Side-chain changes in a minibinder against a polymerase beta nucleotidyltransferase domain-containing protein

The surface covered by the binder consisted mainly of a helical stretch of the target, a polymerase beta nucleotidyltransferase domain-containing protein, together with the loop and strand that followed it. Nonpolar and aromatic side chains lay there among lysines and an arginine.

Target sequence: MGEGQNKEILKKIISFKKKIKNKYSIERMILFGSAARTNFQDFNDIDLIIVTRKKHKRLKFLPKLYHEWHIKQKINFPVDFISFDSEAFEKLIGEVSIASQALKEGIEI

Starting design, a helical minibinder of 67 residues: MSEKEKKIIETISVLIMSYVDKGEDKKAEVLLNALRKAGKKPYGFAYYVRDIAKENGIDLDKELKKF

Co-folded model of the target and the binder:
Amino acid sequence: MGEGQNKEILKKIISFKKKIKNKYSIERMILFGSAARTNFQDFNDIDLIIVTRKKHKRLKFLPKLYHEWHIKQKINFPVDFISFDSEAFEKLIGEVSIASQALKEGIEI
Amino acid sequence: MSEKEKKIIETISVLIMSYVDKGEDKKAEVLLNALRKAGKKPYGFAYYVRDIAKENGIDLDKELKKF
């Protein structure tokens, strides 16, 4: 993956965070998976952990994020969102979990 | 992404939330997984979503006519 492509997708991720942060009270956004692990050198999708301050129902929350990504921000690249509230996230980072692996390998956006 | 594909994504997003309101979380999950993959298919996205929906008892063509 070339430097220009890395700049483009990272800029889009940053812009995406700015838009949803104010609307949904996002506390943290952590990029993980191959994009993070390879520093954008070898990846086929973007994996994002979204941590909200308040509890939410993921099936009502996540469709809004996919709509923002694909439709409003027009980011034509595959994405996988995993969401937690802050309390749930804090519990999981002390265990062997996707959250603890993301913290070891991930990039805080 | 074409205007038709954008409309399908918007409509599926609304449908997911409708299924959640009805307590049909399994159907909502199927469609959410389809949205996750929406950008991976430069062609055939609509067929892919329809096939996944059908395998799980969702007639997407019928549901989309409501919108």
């Amino acid at each position: 993956m070339g430097e220009g492509q890395n700049k483009e997708i990272l800029k889009k991720i940053i812009s995406f965070k700015k838009k949803i942060k104010n609307k949904y009270s996002i506390e943290r956004m952590i990029l993980f998976g191959s994009a993070a692990r390879t520093n954008f050198q070898d990846f086929n999708d973007i994996d994002l952990i979204i941590v909200t301050r308040k509890k939410h129902k993921r099936l009502k929350f996540l469709p809004k994020l996919y709509h923002e990504w694909h439709i409003k921000q027009k980011i034509n690249f595959p994405v996988d969102f995993i969401s937690f509230d802050s309390e749930a996230f804090e519990k999981l980072i002390g265990e062997v979990s996707i959250a603890s692996q993301a913290l070891k390998e991930g990039i805080e956006i | 992404m074409s205007e038709k594909e954008k409309k399908i994504i918007e409509t599926i997003s609304v449908l997911i939330m409708s299924y959640v309101d009805k307590g049909e979380d399994k159907k909502a999950e199927v469609l959410l997984n389809a949205l996750r993959k929406a950008g991976k298919k430069p062609y055939g996205f609509a067929y892919y979503v329809r096939d996944i929906a059908k395998e799980n008892g969702i007639d997407l063509d019928k549901e989309l006519k409501k919108f």

All structures were computed, and calculation rather than measurement decided whether a change strengthened, weakened or maintained binding. Each mutant was made from the running best, initially the starting design, and compared with it.

1. D21Y replaced an aspartate in the binder's first helix that formed a salt bridge with target K60. The mutant came out behind in the prediction and could not be placed reliably on the target. Loss of the charge pair was a likely cause.

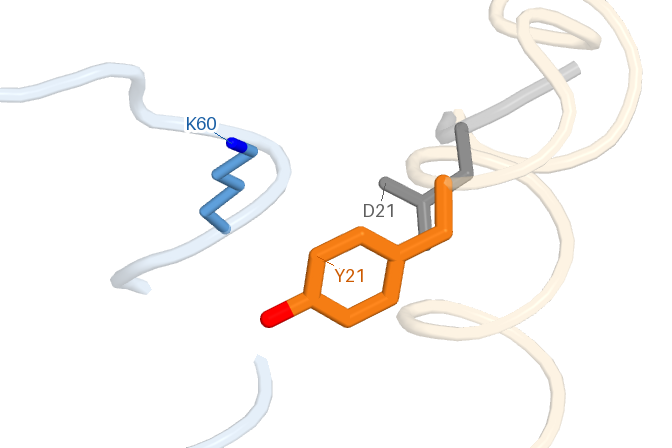
D21Y beside target K60, with the old side chain in gray, the new one in orange and the target residue in blue. Dashes in these pictures mark polar contacts in a single prediction; some don't hold up in repeat predictions, and the text doesn't count them.

2. V20A shortened a first-helix valine that rested against target K57, L59 and K60. Predicted binding stayed about level, and the change was not kept. Alanine reached only L59, while binder S13 settled against target P63, suggesting that the valine's contacts with the lysines were dispensable.

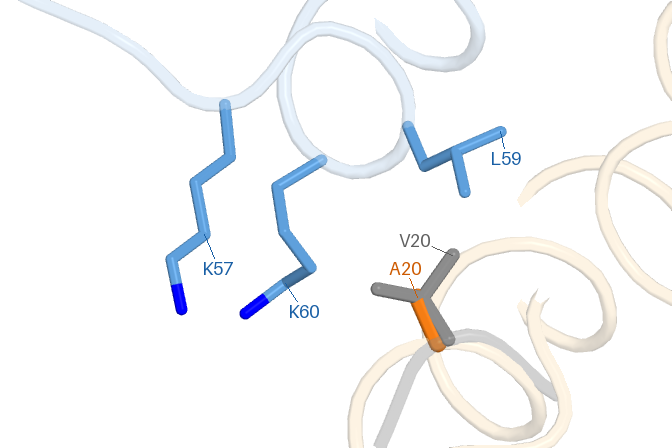
V20A with target K57, L59 and K60.

3. V20I, E29Q and R36Q were made together. Binder V20 touched target K57, L59 and K60; in the second helix, E29 paired with target R58 and touched L59, and R36 lay against target Y66 and D80. The prediction put this mutant behind, with no dependable placement. Neutralizing E29 may have cost a useful salt bridge, but the changes could not be judged separately.

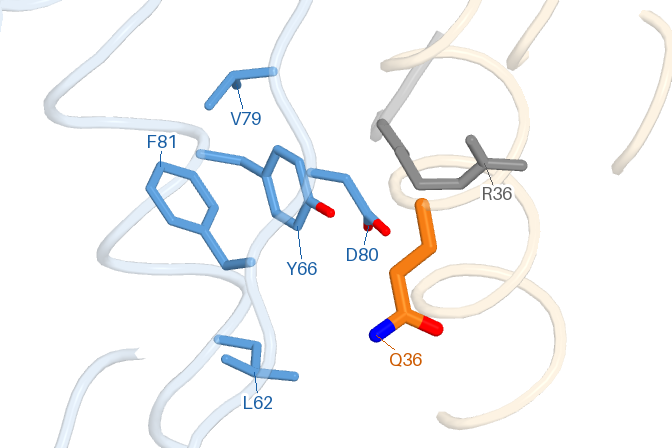
R36Q with target L62, Y66, V79, D80 and F81.

4. L35F put an aromatic ring in place of a second-helix leucine that leaned on target Y66. It came out behind, and its modelled position was uncertain. The larger, flatter side chain perhaps fitted poorly against the tyrosine.

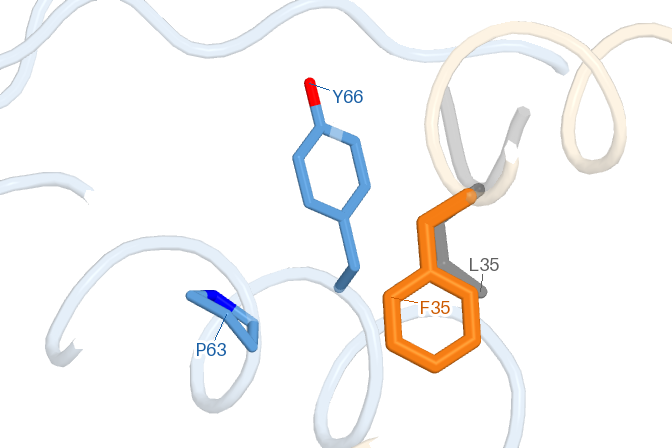
L35F with target P63 and Y66.

5. E29L exchanged the binder glutamate that paired with target R58 and touched L59. This mutant fell behind in the prediction and had no trustworthy pose. Leucine could in principle supply nonpolar contact, but it had no charge to offer the arginine, which probably mattered more.

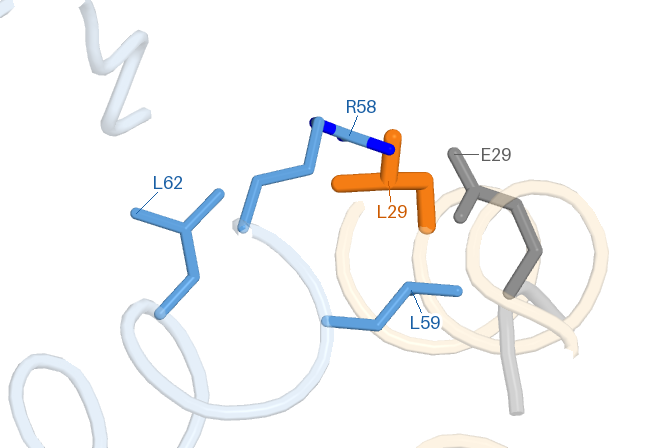
E29L laid onto the earlier design's pose, with target R58, L59 and L62.

6. F45I altered a residue in the binder's third helix that had no lasting contact with the target. The two designs came out roughly even, so phenylalanine stayed. Isoleucine only grazed target H70, consistent with a peripheral position.

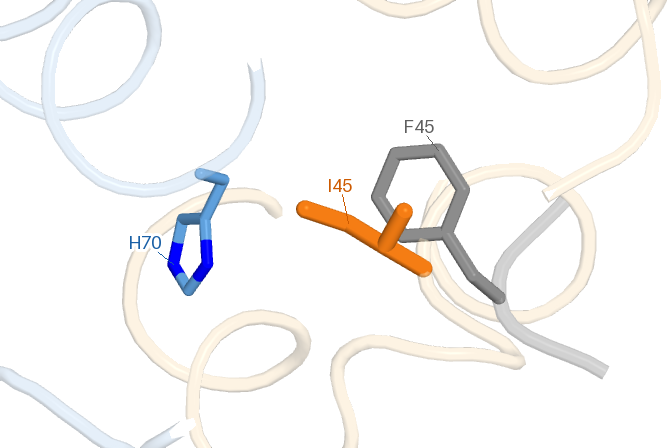
F45I near target H70, with the old binder laid onto the new pose.

7. D25W replaced a second-helix aspartate lying against target L59. In the prediction it trailed the running best, and no clear binding arrangement emerged. Although tryptophan can pack well on leucine, it may have been too bulky here.

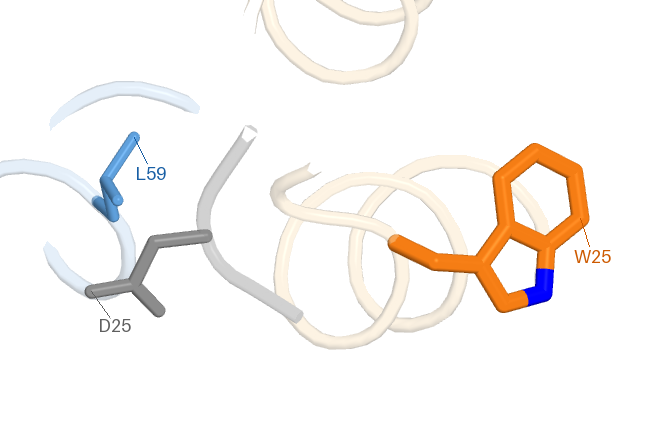
D25W laid onto the earlier design's pose, with target L59.

8. S13I, V20A and R36K were combined. The first-helix serine had only brushed target P63 and H67, the valine touched K57, L59 and K60, and the arginine lay on Y66 and D80. The mutant came out ahead in the prediction and became the running best. Binder I13 packed against target P63 and H67, A20 touched only target L59, and K36 sat near the like charge of target R58; binder E10 left H67. Added nonpolar packing was one possible reason, but no single change could be credited.

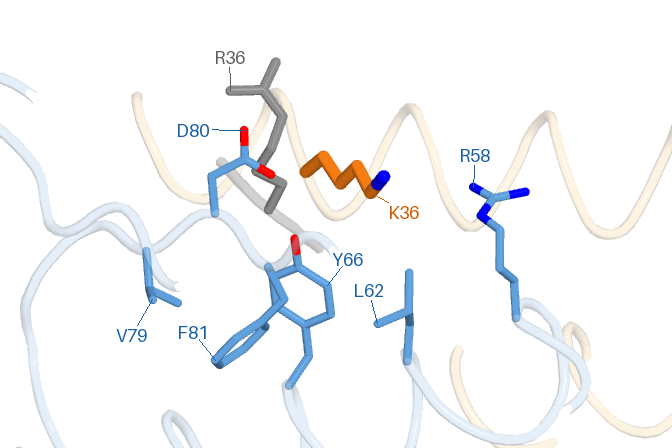
R36K with target R58, L62, Y66, V79, D80 and F81.

9. D21Y was tried on this new background, where the aspartate still paired with target K60. The prediction placed it behind. Tyrosine scarcely reached K60, and binder M17 lost contact with that lysine too, supporting the inference that the salt bridge was useful.

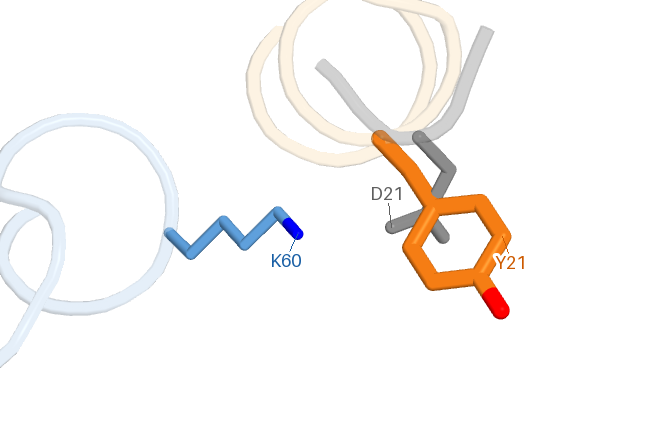
D21Y with target K60.

10. K40V replaced a binder loop lysine that formed a salt bridge with target D45. The mutant came out far ahead in the prediction and was carried forward. Valine rested on target P78, binder M1 gained contact with target H70 and N76, and binder I9 also reached H70. A compact nonpolar group against the proline ring, along with the packing gained elsewhere, apparently outweighed the charge pair.

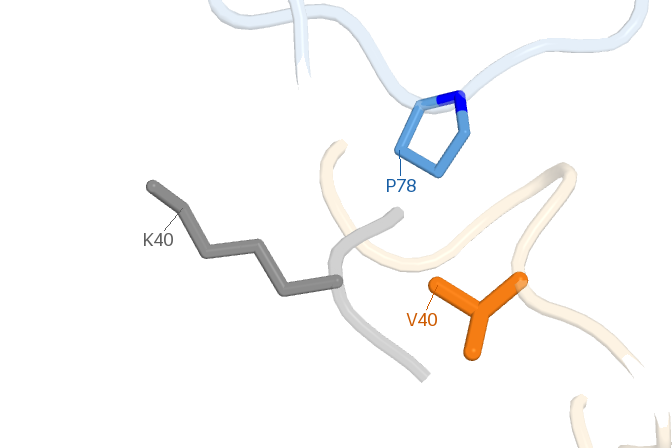
K40V with target P78, the old binder laid onto the new pose.

11. K6L, E29V and G39I came together. Binder K6, in the first helix, touched target I71 near the like-charged K74; E29 paired with target R58 and touched L59; and G39, in a loop, skimmed target H70, N76 and P78. The prediction left the mutant far behind. The new side chains met I71, L59 and H70, respectively. Binder E10 gained a hydrogen bond to target H67, I13 reached target Y66, and D25 paired with target K57, but the recently gained contacts of binder M1 and I9 disappeared. Those losses and the broken R58 bridge may all have contributed.

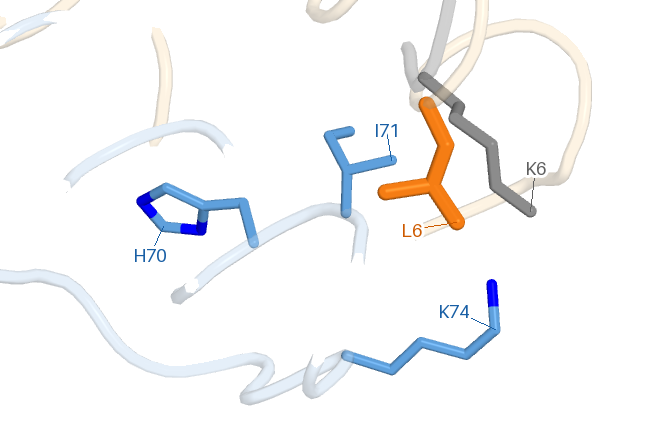
K6L with target H70, I71 and K74.

12. L35P substituted proline for the second-helix leucine on target Y66. It finished far behind in the prediction. Proline made no stable contact, and binder M1 and A38 both lost target H70. Lacking a backbone amide hydrogen, proline probably disturbed the helix as well as removing the leucine's packing.

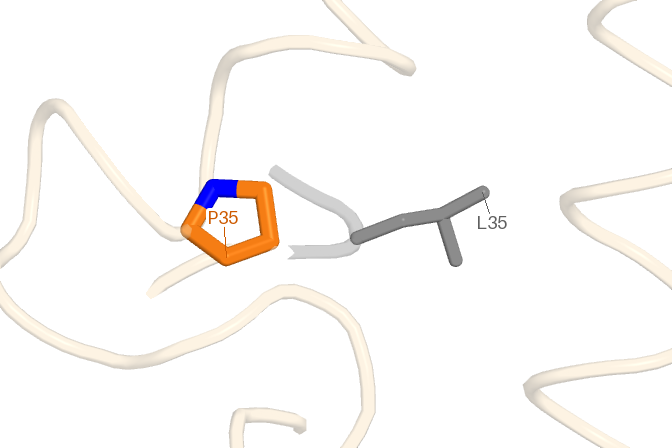
L35P, with the old binder laid onto the new pose and no target residue close enough to be drawn.

13. L35Y placed tyrosine at the same binder position, opposite target Y66. This mutant came out far behind. It still touched Y66, and new contacts included a backbone hydrogen bond from binder A20 to target K57, but binder M1 lost target H70 and N76, and I9 also lost H70. Taken with phenylalanine and proline, the result suggested a need for leucine's size and compatibility with a helix.

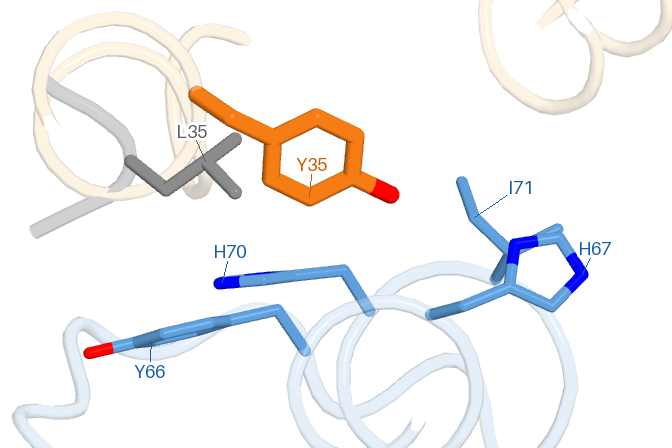
L35Y with target Y66, H67, H70 and I71.

14. D21W exchanged the binder aspartate paired with target K60 for tryptophan. The running best stayed ahead in the prediction. The indole found no steady partner and, like tyrosine, seemed to offer nothing in return for the lost charge.

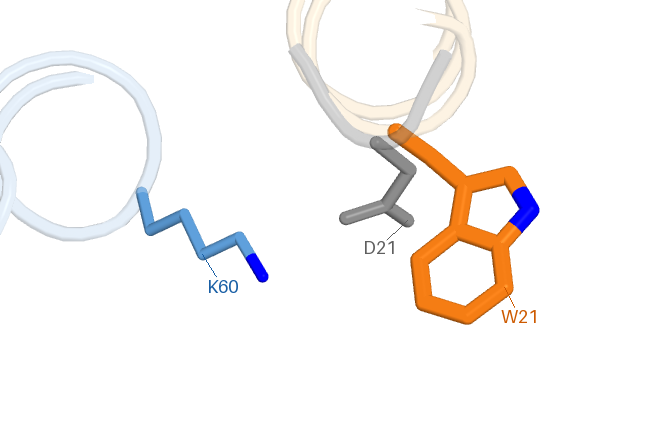
D21W with target K60.

15. P42N changed a binder loop proline that had no persistent contact with the target. The mutant came out ahead in the prediction and became the running best. Asparagine made no steady contact either, so the interface did not explain the gain.

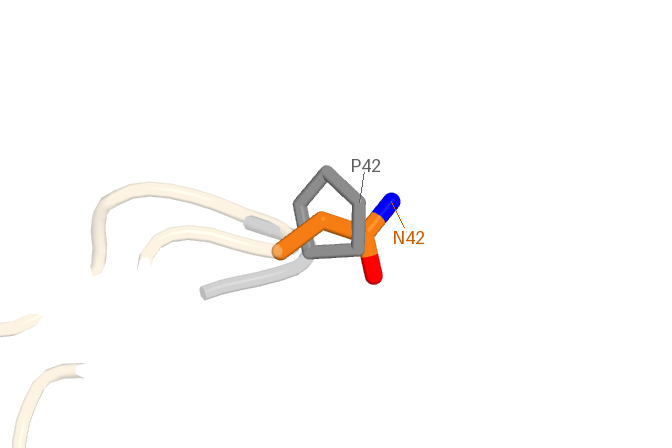
P42N, with no target residue near enough to be drawn.

16. A28V enlarged a second-helix alanine that sat against target L59. The prediction put it far behind. Valine still touched L59, but the binder shifted: its K6 moved from target I71 to N76, its I13 reached target Y66 and H70, and its M1 left H70. There was probably too little room for a branched side chain.

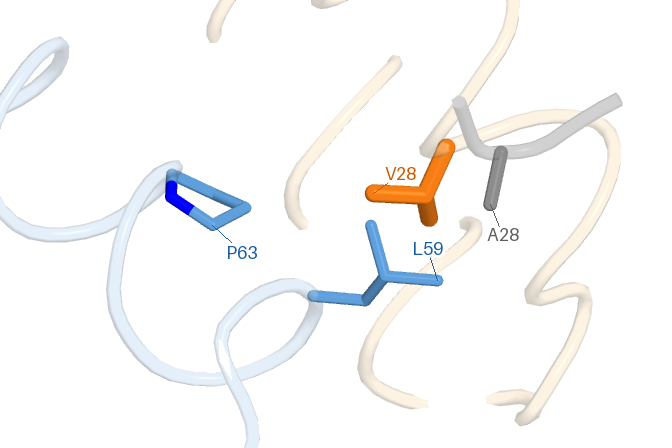
A28V with target L59 and P63.

17. I13S restored the binder's original serine where isoleucine packed against target P63 and H67. The mutant came out about level, and isoleucine was retained. Serine touched both residues only lightly, while binder D21 added packing against target K60. The isoleucine thus seemed unnecessary on this background, weakening the packing explanation offered for mutant 8.

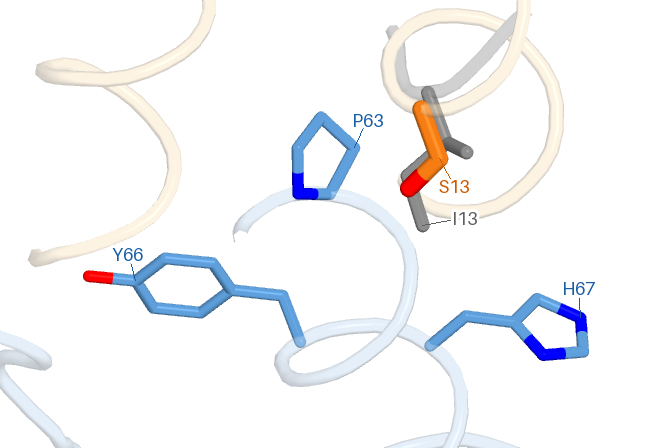
I13S with target P63, Y66 and H67.

The overall best was mutant 15, carrying S13I, V20A, R36K, K40V and P42N. It came out far ahead of the starting design in the prediction, with a confidently modelled interface in which binder K36 formed a salt bridge with target D80.

Final sequence: MSEKEKKIIETIIVLIMSYADKGEDKKAEVLLNALKKAGVKNYGFAYYVRDIAKENGIDLDKELKKF

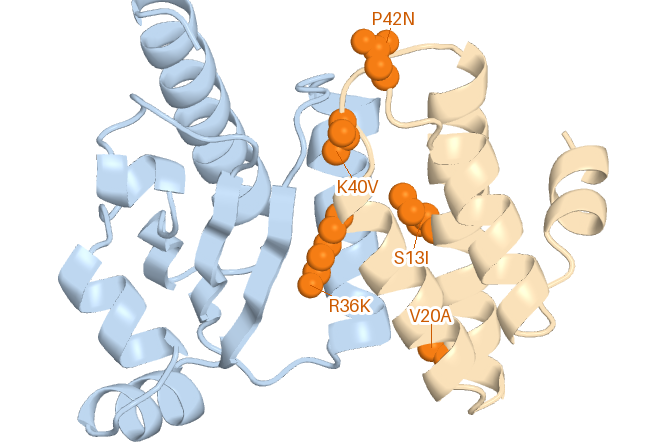
The final complex, with the target in pale blue, the binder in pale orange and the side chains that differ from the start as orange spheres.

The predictions favored a closely fitted nonpolar center flanked by acidic residues. That meant a small alanine at binder position 28 against target L59, leucine at 35 against target Y66, and the carboxylates of D21 and E29 facing target K60 and R58. Binder I9, I16, M17 and L32 supplied further packing but were never varied. In the binder's loop, valine at 40 against target P78 was strongly preferred to lysine, and asparagine at 42 helped for no evident reason. Positions 13, 20 and 45 tolerated the single changes tried. The predictions argued against aromatic residues at 21, 25 or 35, proline at 35, added bulk at 28, and removal of the charge at 29.